The site to be covered on this SCP2 domain-containing protein from the Asgard group is largely nonpolar. Its helices present methionine, phenylalanine and leucine side chains, interspersed with threonine, glutamine and lysine. A binder has to fit closely over the greasy groups without stranding the polar ones away from water or a partner.

Target sequence: MEEKKMANEELVDGIKKMVSKLDDPDMAERFEGFEKVLQFKFNDTENYYLIFKDSKCEIKEGDTDEPDITITTDSQVIIDIMDGELSPTKAFMGGKLKAKGPMKDMLKLQMLMK

Starting minibinder, 83 residues: NEEEEEEIEEALDFIDDIVKQGDLELAAFAIKLLYDYLKDNNKISLFKNKKLKKKFKKLIDKLMDNPDYAEGLKEIYDEIIKQ

Backbone model:
Amino acid sequence: MEEKKMANEELVDGIKKMVSKLDDPDMAERFEGFEKVLQFKFNDTENYYLIFKDSKCEIKEGDTDEPDITITTDSQVIIDIMDGELSPTKAFMGGKLKAKGPMKDMLKLQMLMK
Amino acid sequence: NEEEEEEIEEALDFIDDIVKQGDLELAAFAIKLLYDYLKDNNKISLFKNKKLKKKFKKLIDKLMDNPDYAEGLKEIYDEIIKQ
């Protein structure tokens, strides 16, 4: 009964919650001119990458060749963060989430994970 | 490396501005990002520079009151001070 399909649905829903924060005009304004690619690398499921452009974000399955930011973690960590059950800062402090990329870009992306 | 030390000082000043704005969670996140970058690139020894170490100590002291972050921040602090 524990299908990969169910884990991916919750993960995709979590990533969609993250992206939907750009629907808020104030958040969209803060992301003006932010043209970056975020690669999610998951230890336990398929990867996804996010393309930020024009204060919007597209979700793609798989890997991109030259991401600006890479976040490596487990799918449940993203799910728990976006459900409000886990602080992104606490997850990062505890080593549950690894991030690589320019600091300013990663700090801006943290705004989408609160 | 004077250029690298200047970049670290600028990063610490930027994080201090976040603290002054009251976003202590974001400031703690930024400290972890800076530390992980320096650790991964074998640059923690740049904190042998006493000015950088002093700035770092002051910054951590402002954040240690939050029990959610205090343990992680203490680990980072101990590693930086050893330099």

Every structure and outcome here came from computation, and no affinity was measured. Each trial was compared with the reference, meaning the best design up to that point, and all changes were made in the binder.

## Trial 1: A28T/D68S

A28, in helix 2, grazed target T89 and M93, while the loop residue D68 grazed target K90. Predicted affinity fell sharply with A28T/D68S, and no reliable binding geometry emerged. A branched threonine may have crowded the interface, but such faint starting contacts explained little.

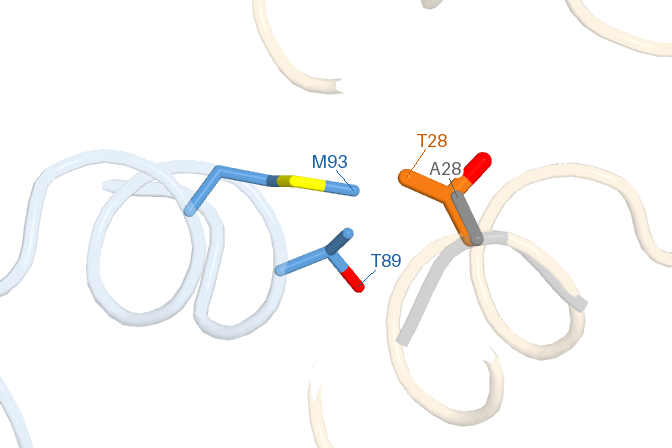
A28T overlaid on the earlier pose, with the old side chain gray, the new one orange and target T89 and M93 blue. Dashes in these pictures mark polar contacts in a single prediction; a bond that most other predictions lack is treated as absent in the text.

## Trial 2: F29Y/D36M

In helix 2, F29 lay against target P88, T89, F92 and Q110, and D36 just reached target F92. F29Y/D36M was predicted to be strongly deleterious, leaving the binder's placement uncertain. Burying a tyrosine hydroxyl could have been costly, although the methionine may also have contributed.

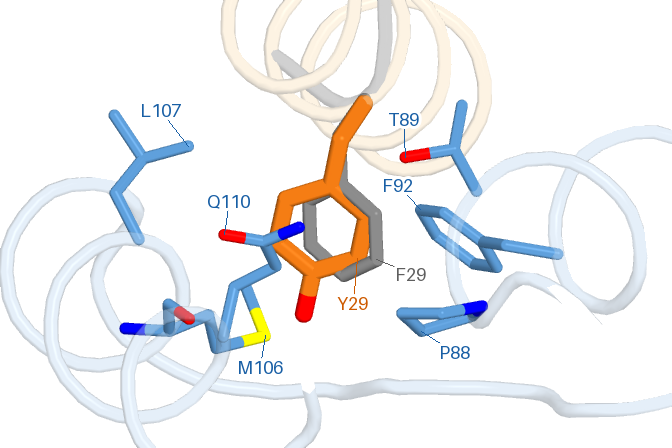
F29Y overlaid on the earlier pose, among target P88, T89, F92 and Q110.

## Trial 3: A11N/F14I/Y37E

In helix 1, A11 brushed target M103 and F14 rested on target L107; Y37, in helix 2, had no consistent partner. With A11N/F14I/Y37E, predicted affinity rose, and the variant became the reference. N11 now packed against target M103, I14 met target K104, and E37 had no lasting contact. Helix 1 may have settled better with its bulk redistributed, but no single change could be credited.

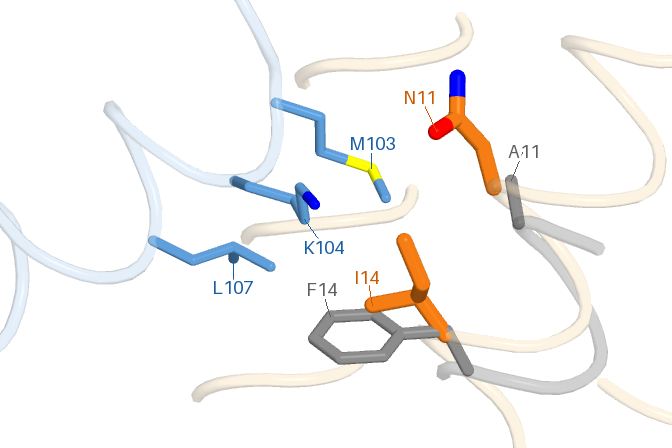
F14I and A11N beside target M103, K104 and L107.

## Trial 4: N11I/D68F/G72I

N11 sat on target M103, whereas D68 and the helix 5 residue G72 only skimmed target K90 and M93, respectively. N11I/D68F/G72I brought a large fall in predicted affinity and no dependable complex. Added nonpolar bulk, particularly in place of glycine, may have disturbed the fit.

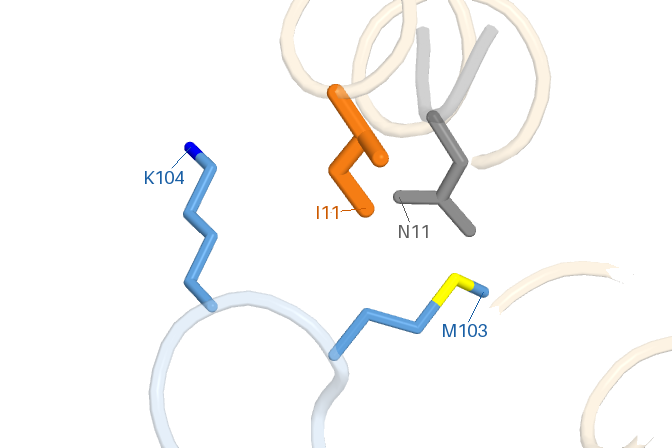
N11I near target M103 and K104.

## Trial 5: K32L

K32, in helix 2, lay across target F92 and M93. K32L was predicted to be beneficial and was carried forward. Leucine kept the same partners, while E10 gained a salt bridge to target K104, A30 reached target M103, and E37 hydrogen-bonded to that methionine's backbone. In exchange, D23 lost its salt bridge to target K114, E25 its backbone hydrogen bond with target T89, and L33 its contact with target L107. Leucine suits a nonpolar patch, but the gain may have depended on this wider rearrangement.

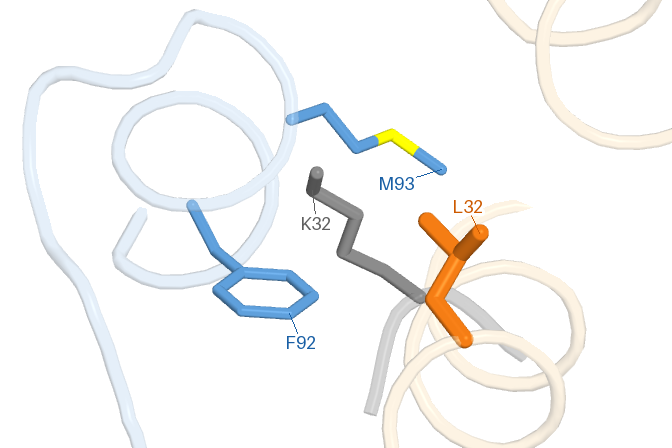
K32L against target F92 and M93.

## Trial 6: N11W/F29Y

N11 touched target M103, and F29 contacted target T89, F92 and Q110. Predicted affinity dropped steeply for N11W/F29Y, which could not be placed with confidence. Both variants containing Y29 had now fared badly, casting suspicion on the hydroxyl, though the large tryptophan was also a plausible cause.

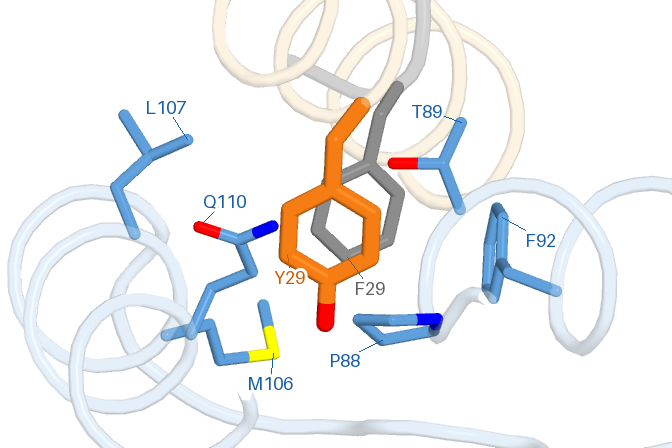
F29Y among target P88, T89, F92, M106, L107 and Q110.

## Trial 7: L33E

From helix 2, L33 reached into the cluster of target F92, M103 and M106. L33E was predicted to be highly deleterious. Glutamate still met the methionines but lost the phenylalanine, and new contacts elsewhere, including a restored salt bridge from D23 to target K114, did not compensate. The likely cost was stripping water from a carboxylate in nonpolar surroundings.

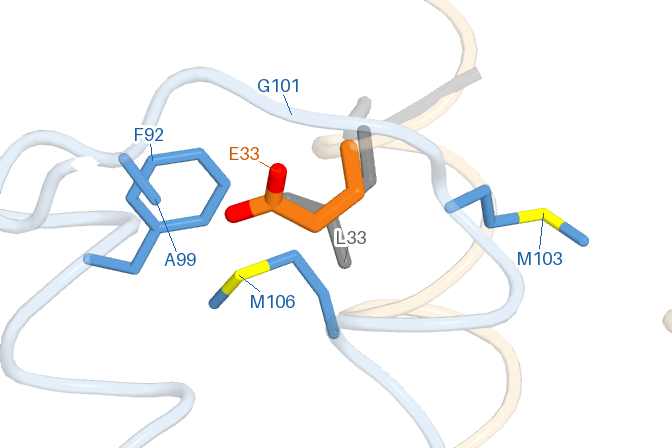
L33E with target F92, M103 and M106.

## Trial 8: I15W

I15, in helix 1, leaned on target M103. I15W greatly lowered predicted affinity, and no convincing bound arrangement remained. The indole was probably too large for the space that isoleucine had filled.

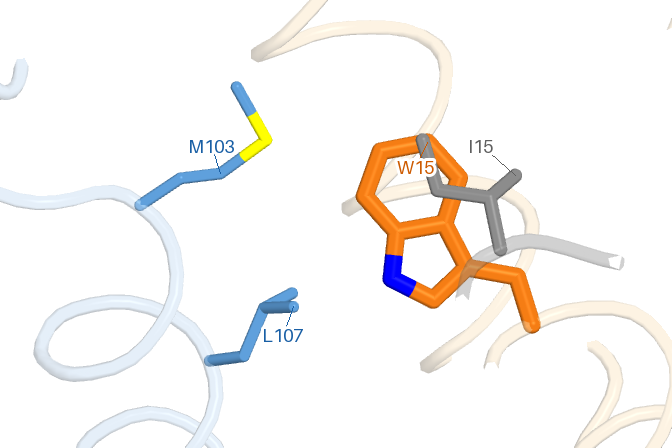
I15W beside target M103 and L107.

## Trial 9: E25N/A30I

Along helix 2, E25 touched target T89, and A30 nestled against target M103 and L107. The prediction for E25N/A30I was strongly deleterious, with the binder's position unresolved. Isoleucine may have wedged the surfaces apart, or the shorter, uncharged asparagine may have served the polar edge poorly.

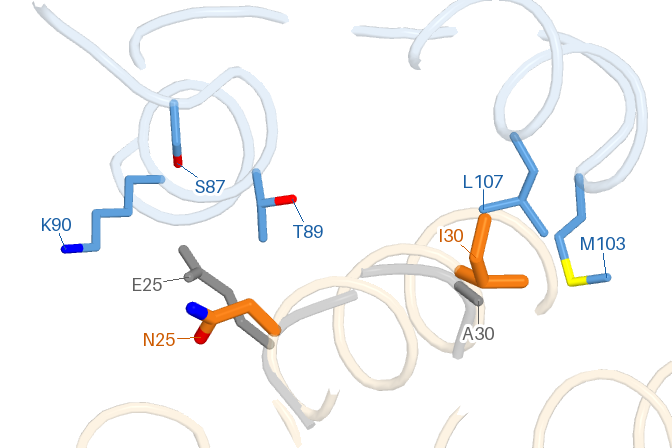
E25N and A30I overlaid on the earlier pose, near target S87, T89, M103 and L107.

## Trial 10: E37A

E37 packed against target P102 and hydrogen-bonded to the backbone of target M103. Predicted affinity fell a long way with E37A. Alanine kept neither interaction, and A30 also lost target M103, although F29 picked up target P88 and D36 target F92. Glutamate had probably anchored this end of helix 2 through a hydrogen bond that a methyl group cannot make.

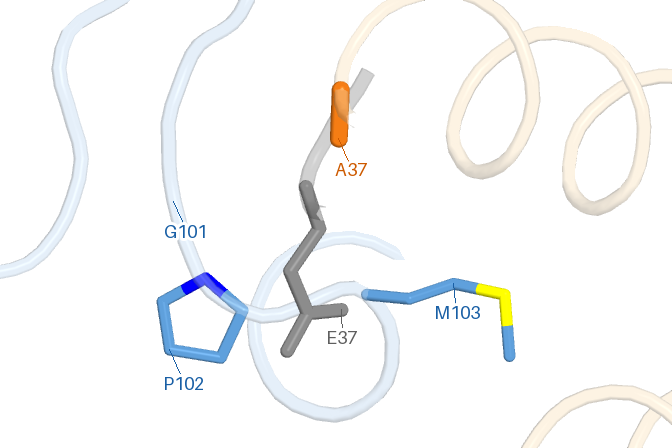
E37A next to target G101, P102 and M103.

## Trial 11: L33A/E79V

L33 contacted target F92, M103 and M106, while E79, in helix 5, had no regular contact with the target. Predicted affinity rose greatly, making L33A/E79V the new reference. A33 retained leucine's partners, and V79 stayed off the interface. I18 gained target L107, F29 gained target P88, and E25 recovered its backbone hydrogen bond with target T89. A smaller nonpolar residue may have let helix 2 seat more closely, though an indirect effect of V79 was not excluded.

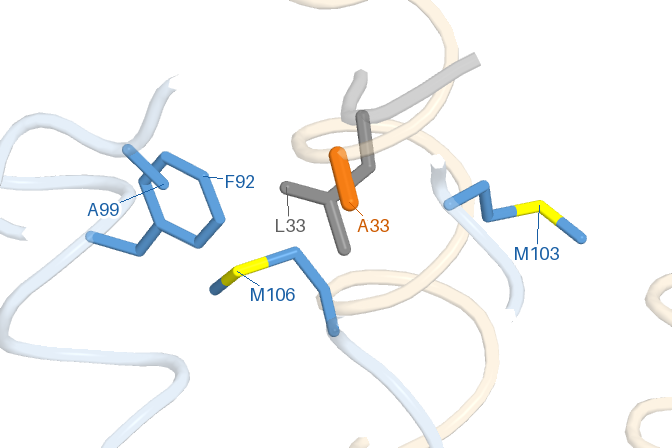
L33A with target F92, A99, M103 and M106.

## Trial 12: F29Q/G72I

F29 now spanned target P88, T89, F92, M106, L107 and Q110, and G72 lightly touched target M93. F29Q/G72I was predicted to be deleterious. Q29 hydrogen-bonded to target T89 and Q110 but packed only against target T89 and F92, and I72 remained marginal. E25 also lost its hold on target S87 and T89. The new hydrogen bonds apparently could not replace the ring's broad coverage.

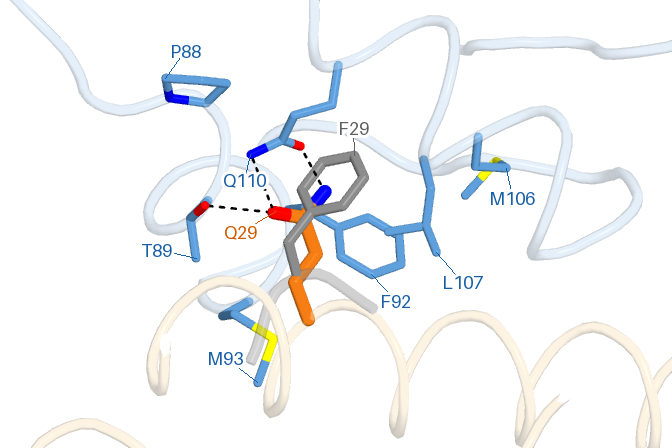
F29Q among target T89, F92, M106, L107 and Q110.

## Trial 13: I18Y/E25Q/F29L

I18, in helix 1, rested on target L107, E25 hydrogen-bonded with target S87 and T89, and F29 covered the patch around target F92. I18Y/E25Q/F29L sent predicted affinity far down and yielded no trustworthy complex. Loss of the ring, loss of the charge or crowding by tyrosine could each have been responsible.

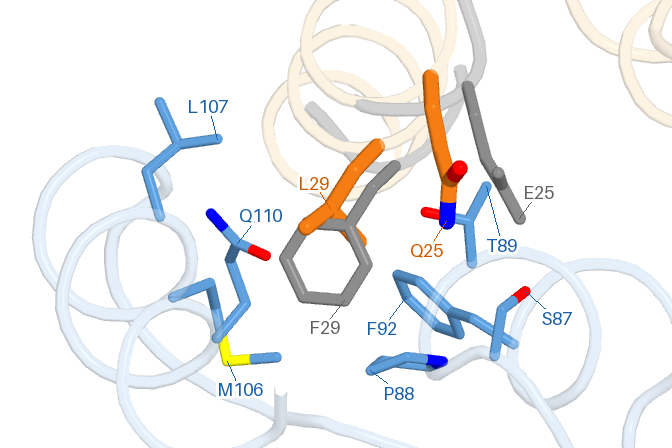
F29L and E25Q near target S87, T89, F92 and Q110.

## Trial 14: A33K/E37Y

A33 faced target F92, M103 and M106, and E37 engaged target P102 and the M103 backbone. Together, A33K/E37Y was predicted to be severely deleterious. K33 kept alanine's partners, Y37 lay on target G101 and P102 without the hydrogen bond, and L32 lost target F92. The pair probably combined two liabilities suggested earlier: a buried charge and a missing polar anchor.

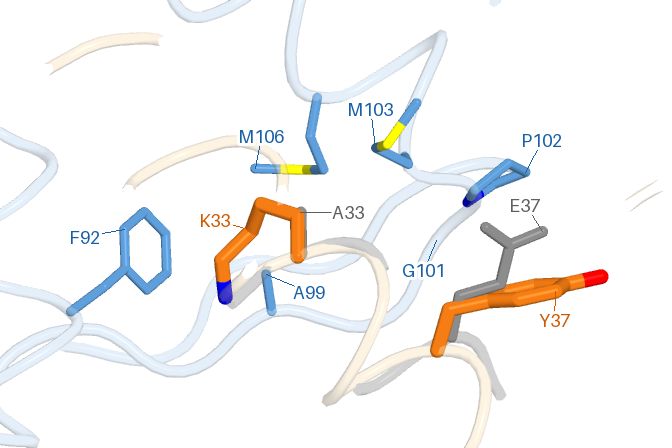
A33K and E37Y with target F92, G101, P102, M103 and M106.

## Trial 15: L32K

L32 rested on target F92 and M93, and L32K restored the starting residue. The change was predicted to be neutral, so the reference kept leucine. Lysine held the same partners, presumably through its methylene groups. L73 replaced Y69 against target M93, and F29 lost target L107. Leucine's earlier advantage thus seemed to depend on the surrounding sequence, which had since acquired L33A/E79V.

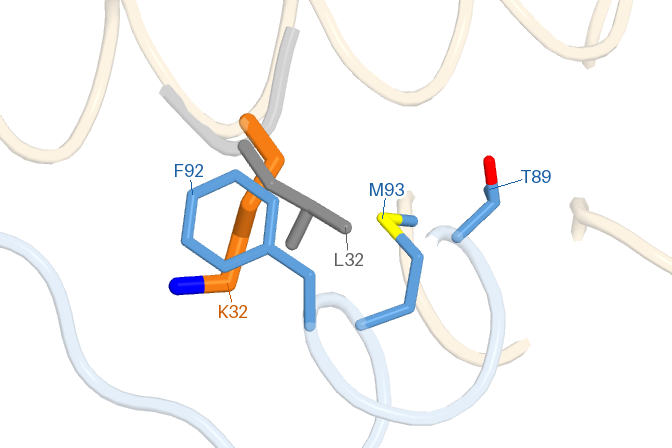
L32K beside target T89, F92 and M93.

## Trial 16: N49D

N49 lay in a binder loop with no persistent target contact. Predicted affinity was essentially unchanged by N49D, which was not retained. Aspartate likewise found no partner, probably because the loop was away from the interface.

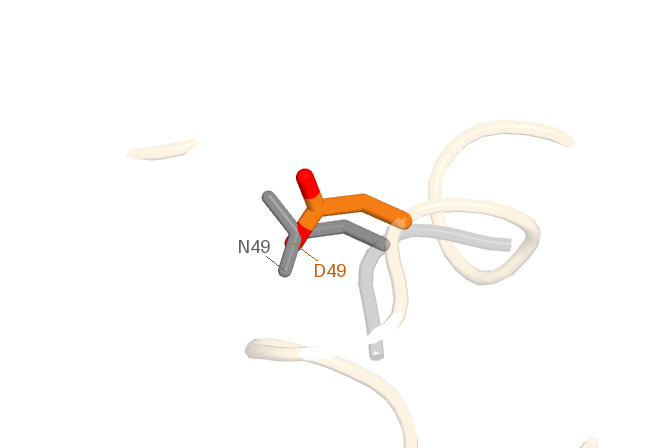
N49D, with no target residue close enough to be drawn.

## Trial 17: L32K/N49D

L32 touched target F92 and M93, while N49 was off the interface. L32K/N49D was predicted to be neutral, and the reference stood. K32 kept those contacts and D49 made no steady ones. D68 gained a salt bridge to target K90, Y69 moved from target M93 to T89, and F29 lost target L107. These gains and losses may have roughly cancelled.

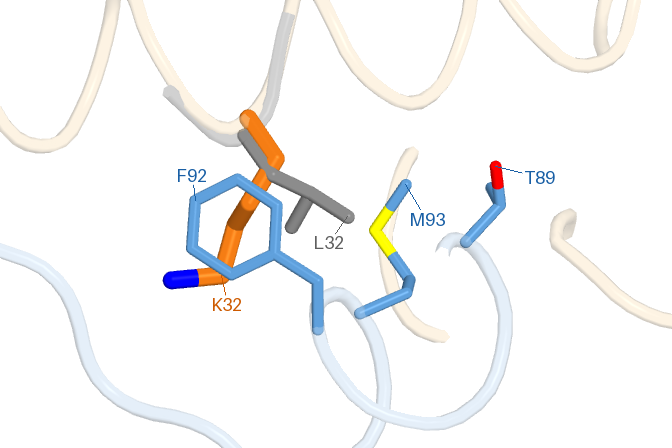
L32K near target T89, F92 and M93.

## The final design and what the target favored

The best design came from trial 11 and carried A11N/F14I/K32L/L33A/Y37E/E79V. Its predicted affinity was far above that of the start, and its interface was modelled with confidence.

Final sequence: NEEEEEEIEENLDIIDDIVKQGDLELAAFAILALYDELKDNNKISLFKNKKLKKKFKKLIDKLMDNPDYAEGLKEIYDVIIKQ

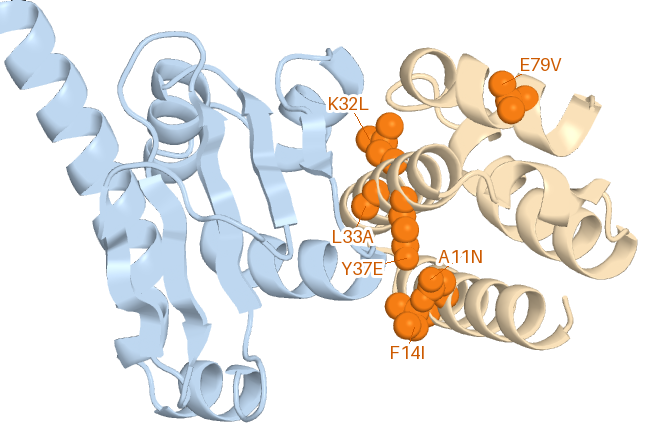
The final complex, with the target pale blue, the binder pale orange and side chains that differ from the start as orange spheres.

The predictions favored an interface carried by binder helix 2, with phenylalanine at position 29 spreading across target P88, T89, F92, M106, L107 and Q110. Small nonpolar residues at 30 and 33 suited the surface around target M103, flanked by L26 and L34. Position 32 accepted leucine or lysine against target F92 and M93 in the final background. Glutamates at 25 and 37 supplied hydrogen bonds at either end, to target S87 and T89 and to the target M103 backbone. Helix 1 added medium-sized side chains at 11, 14, 15 and 18 over target M103, K104 and L107.

Single changes argued most directly against glutamate at binder position 33, tryptophan at 15 and trimming E37 to alanine. Less certainly, because the changes came in combination, the predictions also disfavored replacing F29 or E25, putting lysine at 33, and adding bulk at 11, 28 or 30.